# A minibinder against ACP S-malonyltransferase

The surface this binder covers is mostly helical, with aromatic and aliphatic side chains lying among charged and polar ones. It belongs to ACP S-malonyltransferase from Planctomycetota, and the sequence shown may be just one domain of that protein.

Target: MISLLGDANILRHVALLAARLQAEPWKDFADYLQLHFLSFSDLGLDPSDPDDVVWSRCQERQVLLLTNNRNDDGPKSLQSTIQRLNQPHSLPVFTIGNADSILTSAEYADRVIDRLLRYLLELDNVRGTGRLFIP

Starting binder, 81 residues: MRFRITRVLQAPDVSLVKARELDPARRRSRVLAVIGANRPIRVGDVLAVNFESARDGTYDAELYSAGGDEPDQAVKVVVER

Backbone model:
Amino acid sequence: MISLLGDANILRHVALLAARLQAEPWKDFADYLQLHFLSFSDLGLDPSDPDDVVWSRCQERQVLLLTNNRNDDGPKSLQSTIQRLNQPHSLPVFTIGNADSILTSAEYADRVIDRLLRYLLELDNVRGTGRLFIP
Amino acid sequence: MRFRITRVLQAPDVSLVKARELDPARRRSRVLAVIGANRPIRVGDVLAVNFESARDGTYDAELYSAGGDEPDQAVKVVVER
Repeated sequence: MISLLGDANILRHVALLAARLQAEPWKDFADYLQLHFLSFSDLGLDPSDPDDVVWSRCQERQVLLLTNNRNDDGPKSLQSTIQRLNQPHSLPVFTIGNADSILTSAEYADRVIDRLLRYLLELDNVRGTGRLFIP
Repeated sequence: MRFRITRVLQAPDVSLVKARELDPARRRSRVLAVIGANRPIRVGDVLAVNFESARDGTYDAELYSAGGDEPDQAVKVVVER
């Protein structure tokens, strides 16, 4: 079972990806990987929590964070948190290059899903990288 | 049992494939993980899997190119429900 959390500012985008993953051509692969999309409340998180809290809770619960957040401003920013806390066993953060294109381009959404699933097949090989971009 | 590959999700160490049984009386599809292929698996390839039981596990299999009469390599297939 693979659990994923969409960052608060891209919930609509992640919901669309989740819906596409439950349809052809992705459904059988998503079912094989047993994908589960979680909410902030499932992890005891508030959408306003700082990035260090969100990242740490995701690592603690082994939940993959999907985001478009590249913020490096301040010690509690996502990038600063990764730079400070990432370990060889840590799950990567999946960063969507252009989240809004998910809403406007079926081709782009499919490319995001394809790359995400390919990373999930090699998840243990990409632990410790800190951040991976999709597509 | 022989399957035709209808869809492929390729990663460096494993390919996840959707595969349809070639038995004309049974045309069921399932997802299989293929390990050890020395080339990309393609739609239309055939997997001949030596199932010794109906249980989940890793099985020996042979990979055939589409239209090929001889296997081009041995692979491992992981079967999970």

Every structure and binding outcome here is a computed prediction, and none has been measured in an experiment.

One helical stretch of the target supplies D28, F29 and Y32, with P25 in a loop nearby. Another supplies L117, R118, L121, E122 and N125. The binder meets them with three strands and adjoining loops. All mutations are in the binder, and each variant is compared with its parent, the best design up to that point.

## The strands facing F29 and L121

Does R7V + L9I + L16F help or harm binding? It is predicted to harm it badly. In the parent, R7 lies against the target's P25 and F29, L9 reaches F29, L117, R118 and L121, and L16 sits among F29, Y32 and L121. The variant cannot be placed with confidence. Keeping both leucine positions hydrophobic is no guarantee of a fit, though we cannot tell which mutation is responsible.

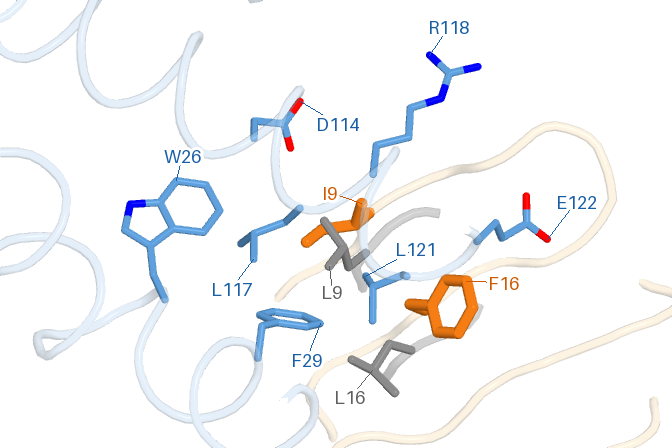
L9I and L16F, with old side chains in gray, new ones in orange and target residues, including F29, L117 and L121, in blue. In every panel, a dashed line is a polar contact in that particular model; the description keeps to bonds found in a majority of the models.

How would you describe the impact of P12I + L16V + V31Y? Strongly negative, by prediction. The parent's P12 rests on the target's E122, while L16 and V31 share its F29 and Y32. No reliable complex emerges for the variant. A shortened side chain, an enlarged one or a loop deprived of its proline could each be the cause.

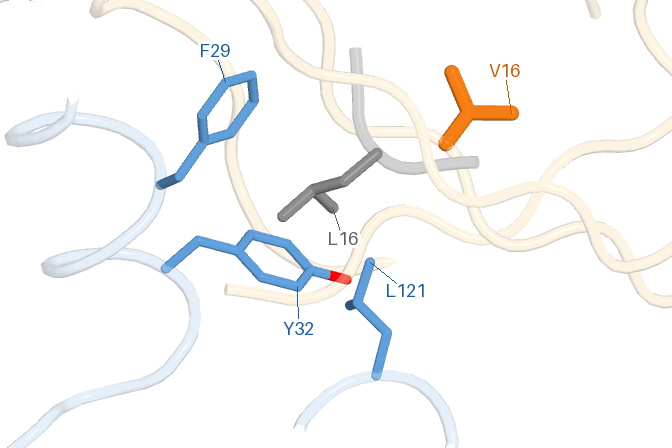
L16V laid onto the earlier design's pose, with the target's F29, Y32 and L121.

What comes of Q10A? A predicted improvement. Glutamine at this first-strand position only grazes the target's R118, and alanine does the same, so the contacts do not explain the gain. Q10A is carried forward in the new parent.

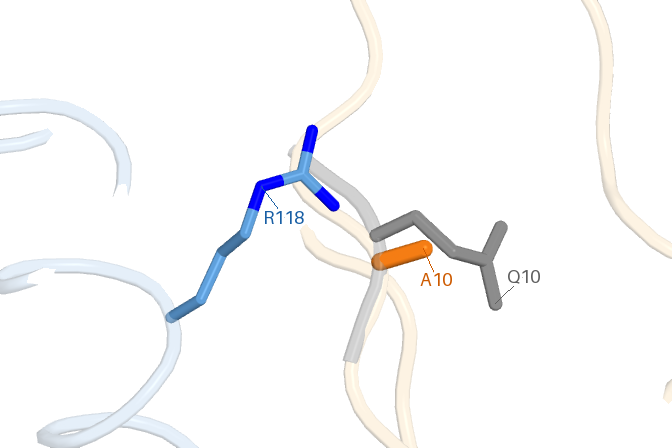
Q10A beside the target's R118.

## Around D28 and Y32

Does E80L show enhanced affinity over the parent? No, its predicted affinity is greatly diminished. E80, in a loop at the binder's C-terminal end, just brushes the target's Y32, and with leucine the binding mode becomes uncertain. Perhaps this exposed edge prefers a polar group, but so light a contact hardly accounts for the size of the loss.

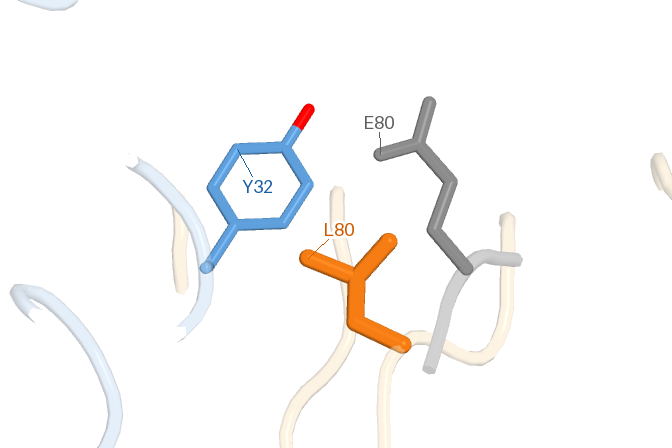
E80L beside the target's Y32.

Is P12D + K18R + A33I a help or a harm? A severe harm, the prediction says. In the parent, P12 touches the target's E122, K18 forms salt bridges with E24 and D28 while leaning on F29, and A33 skims Y32. The variant finds no convincing placement. Aspartate might be repelled by E122, or isoleucine might crowd Y32, but the mutations cannot be judged separately here.

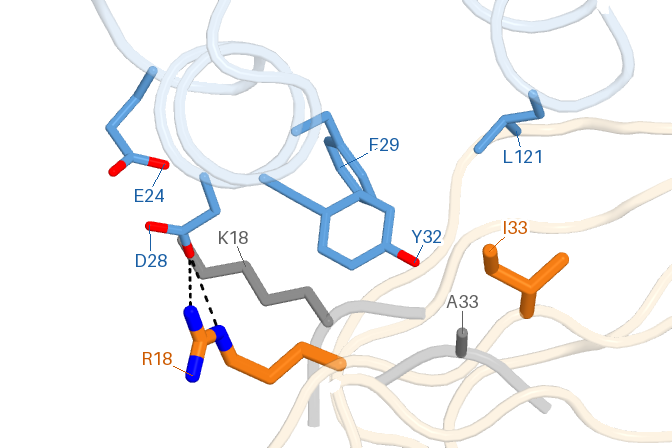
K18R and A33I, with target residues including E24, D28, F29 and Y32.

What impact does K18R have alone? Most likely a negligible one on predicted binding. Arginine keeps the salt bridge to the target's D28 and the contact with F29, and trades the E24 bridge for a hydrogen bond to the backbone of P25. The parent keeps its lysine. Since arginine is tolerated, the previous loss probably involves P12D or A33I.

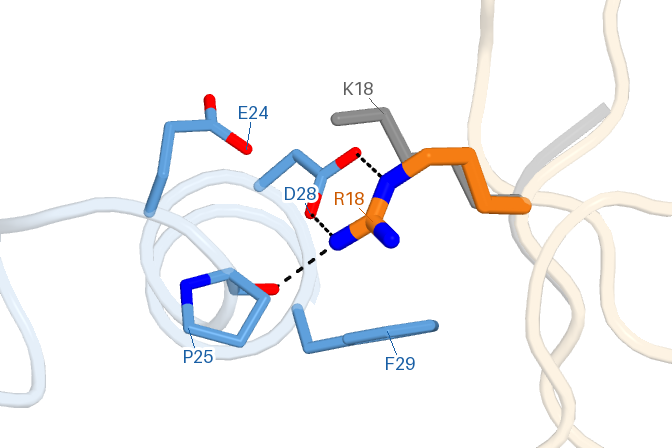
K18R among the target's E24, P25, D28 and F29.

What is the outcome of V31F? A large reduction in predicted binding. V31, on the third strand, nestles against the target's D28, F29 and Y32, and with phenylalanine there the complex cannot be modelled reliably. The likely reason is that a space suited to valine has no room for a ring. V31Y may have met the same problem earlier.

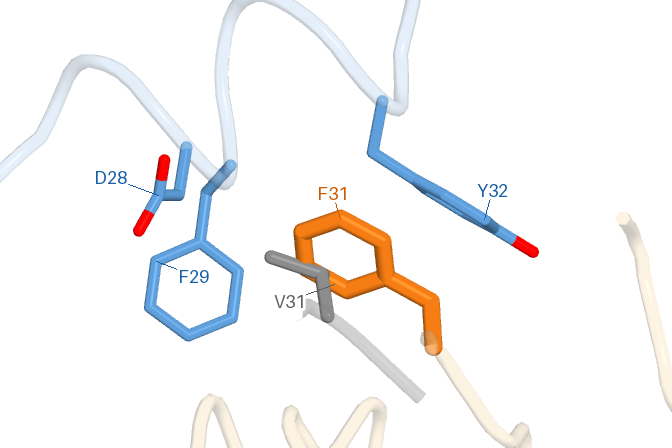
V31F against the target's D28, F29 and Y32.

Does L16F by itself enhance affinity? No, the computed affinity falls sharply. Leucine links the target's two helical stretches, touching F29 and Y32 on one and L121 on the other. Phenylalanine leaves no dependable binding mode, presumably because its broad, rigid ring fits that space poorly. This mutation alone would suffice to explain the first variant's loss.

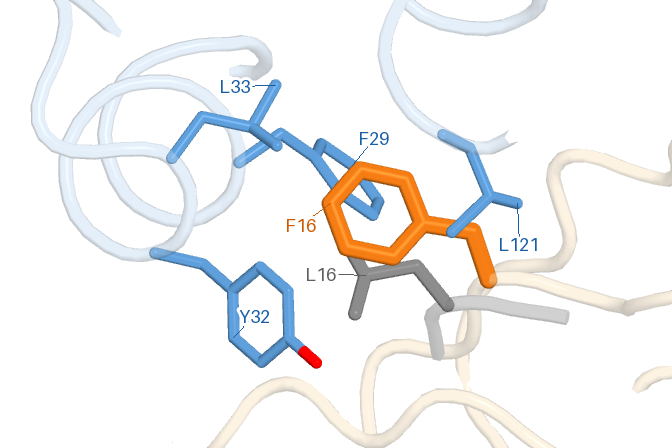
L16F among the target's F29, Y32, L33 and L121.

Does E80N help or harm? Neither, really, as far as the prediction goes. Where glutamate only brushes the target's Y32, asparagine makes a hydrogen bond to it, and the binder's K18 also settles against D28. An exposed hydrogen bond competes with water, which may be why it adds so little. The parent is unchanged.

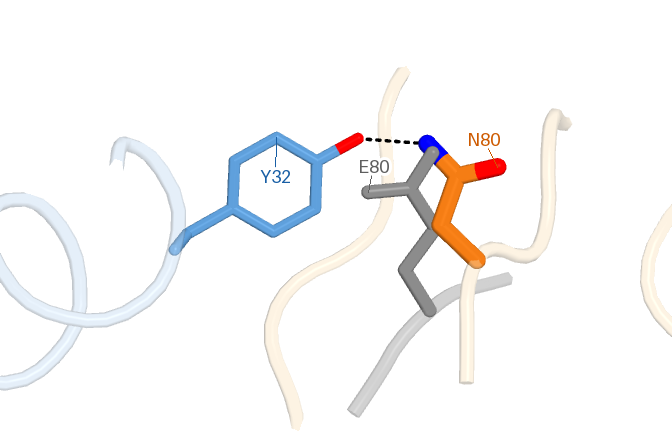
E80N beside the target's Y32.

How would you describe the impact of K18L + V78I + E80R? Positive, in the modelled complex. L18 gives up the lysine's salt bridges and lies against the target's D28 and F29. Position 78 stays in glancing contact with Y32, while R80 now rests against that tyrosine. Leucine suits an aromatic neighbour, and arginine's long chain and flat tip can cover a ring, so better packing is a plausible explanation. No single mutation can take the credit, and all three go into the new parent.

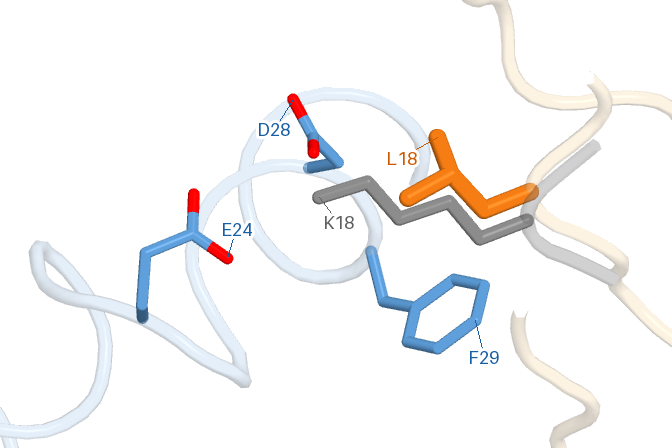
K18L with the target's E24, D28 and F29.

## The loop beside E122 and N125

What does D13N do to binding? No meaningful shift is predicted. Aspartate hydrogen bonds to the target's N125, whereas asparagine lies against E122 and hydrogen bonds to it, partly through the backbone. The binder's A11 and V14 gain contact with E122 as P12 loses it. The loop seems to have more than one workable arrangement, and the parent keeps D13.

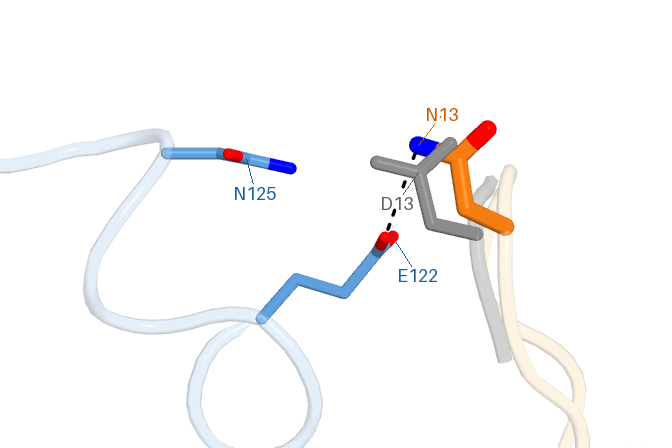
D13N with the target's E122 and N125.

Does P12H + D13L + L16Y bind more strongly than the parent? No, it is expected to bind far more weakly, and its placement is uncertain. The mutations replace the proline touching the target's E122, remove the side chain that hydrogen bonds to N125, and put a ring where leucine meets F29, Y32 and L121. Given L16F, the tyrosine is a natural suspect, but the loop mutations may contribute.

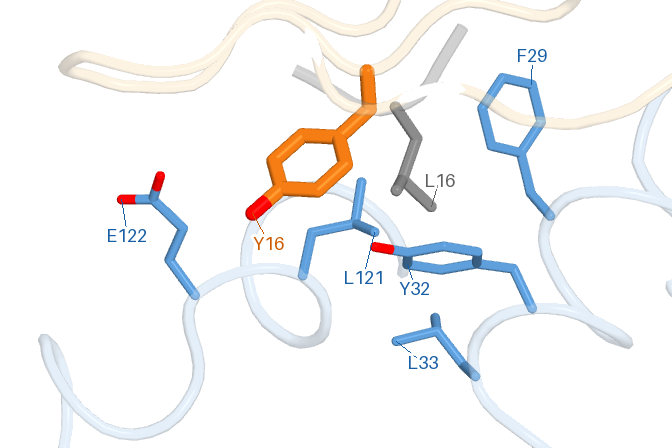
L16Y with target residues including F29, Y32 and L121.

## Outside the contact surface

Does R30L help or harm? Neither, by prediction. Although position 30 adjoins V31 in the binder, neither arginine nor leucine there keeps in contact with the target. Neighbouring side chains on a strand usually point opposite ways, which may explain this. The binder's I78 gains a backbone hydrogen bond to the target's Y32 without apparent benefit, and R30L is not kept.

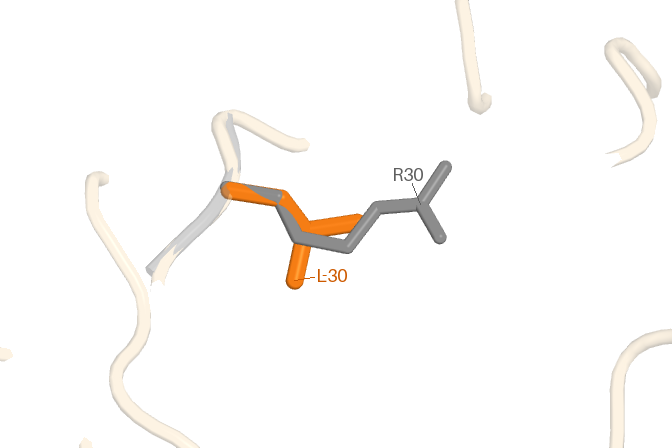
R30L, with no target residue near enough to be drawn.

And the impact of I41P? Negligible, on the computed evidence. Neither residue at this loop position has a lasting contact with the target, and loops often accommodate proline's restricted backbone. The parent retains I41.

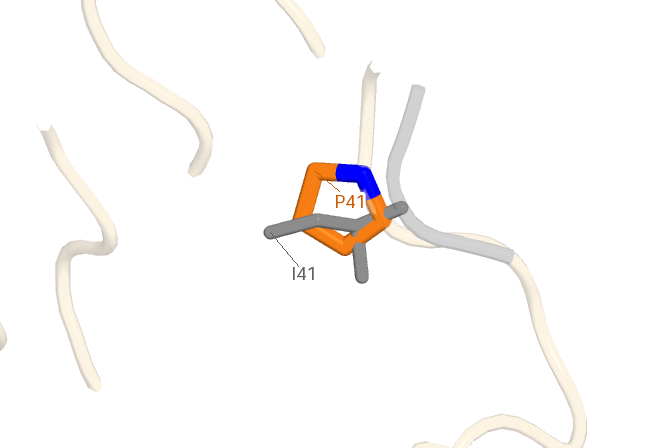
I41P, with no target residue close enough to appear.

## Back on the strands over F29

What is the outcome of L16E? A steep reduction in predicted binding. Glutamate still touches the target's L121 but loses F29 and Y32, and the binder sits differently. Its L9 lets go of R118 and L121, while R7 leaves P25 to form salt bridges with E24 and D28. Burying a charge among hydrophobic side chains is probably too costly, and the new bridges do not make up for it. Position 16 appears to need both the right shape and nonpolar chemistry.

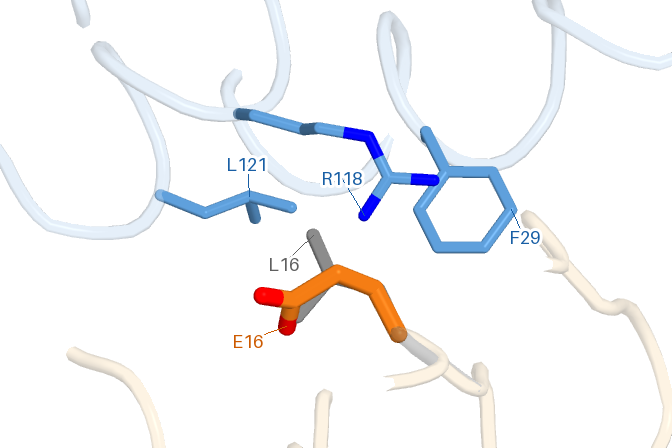
L16E, with the old binder laid onto the new pose and the target's F29, R118 and L121 drawn.

Does R7Q + A10N + L18V enhance affinity? No, the predicted affinity is comparable. Q7 keeps the arginine's contact with the target's F29 and hydrogen bonds to the backbone of P25, while N10, like alanine, only grazes R118. V18 holds F29 but no longer reaches D28, and the binder's V31 loses F29. These positions seem to allow some latitude, at least in this combination, and the parent stays.

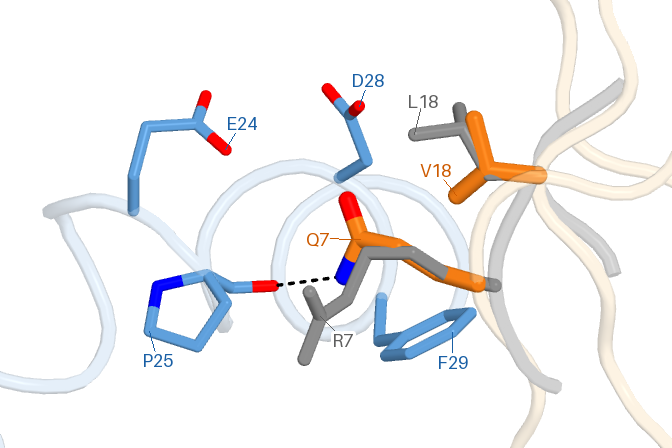
R7Q and L18V with the target's E24, P25, D28 and F29.

Does R7W + L16M + R80H help or harm? It is predicted to do great harm. The parent has R7 against the target's P25 and F29, L16 against F29, Y32 and L121, and R80 against Y32, whereas the variant has no trustworthy placement. Methionine may fill the leucine's space poorly, but the bulky tryptophan or the shorter histidine could equally be responsible.

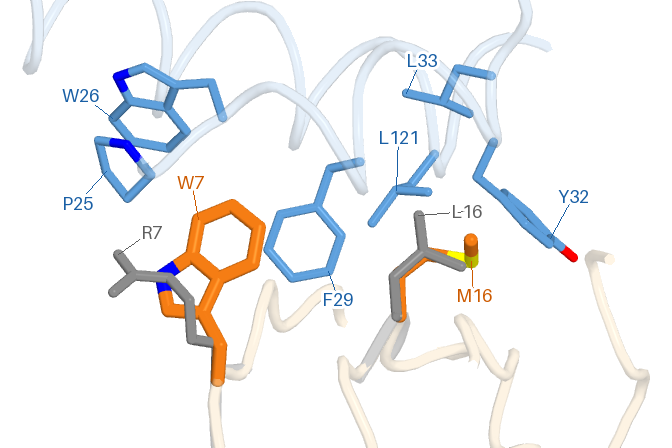
R7W and L16M laid onto the earlier design's pose, with target residues including P25, F29, Y32 and L121.

## The whole interface

The best design carries Q10A + K18L + V78I + E80R. It is predicted to bind better than the starting design, and its interface is modelled with confidence.

Its sequence: MRFRITRVLAAPDVSLVLARELDPARRRSRVLAVIGANRPIRVGDVLAVNFESARDGTYDAELYSAGGDEPDQAVKVIVRR

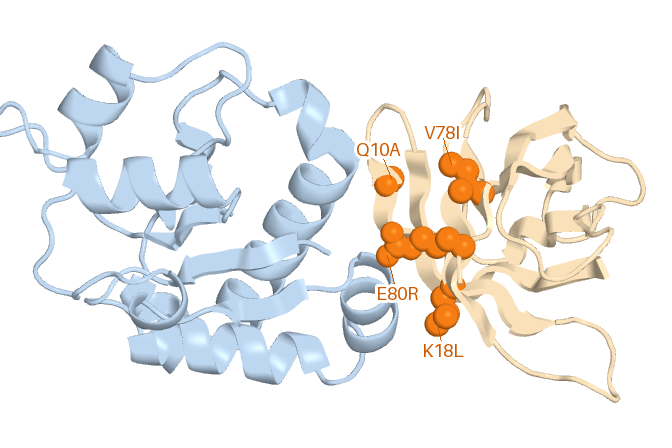
The final complex, with the target in pale blue, the binder in pale orange and the side chains that differ from the start as orange spheres.

So what does this target want? The predictions favor compact aliphatic side chains over its F29, Y32 and L121, supplied by the binder's L9, L16 and V31, with A11 alongside. The evidence is strongest for leucine at 16, since every variant replacing it fares far worse, including those with only L16F or L16E. Valine at 31 is favored over an aromatic ring. L9 is broadly engaged, though it is never mutated alone.

Around that centre, the predictions allow more choice. Binder position 7 can meet the target's P25 and F29 with arginine or, in the combination tried, glutamine. Alanine is favored over glutamine at 10, and aspartate or asparagine serves at 13. Position 18 keeps contact with F29 and can do without salt bridges. Position 80 accepts glutamate or asparagine near Y32, but the favored combination is R80 with L18 and I78.

The predictions argue against rings at 16 and 31, a negative charge at 16 and leucine at 80. They also suggest caution with P12, whose replacements appear only in combinations that fare badly. Above all, they favor keeping the close hydrophobic fit at the centre, whose loss new salt bridges at the edge do not offset.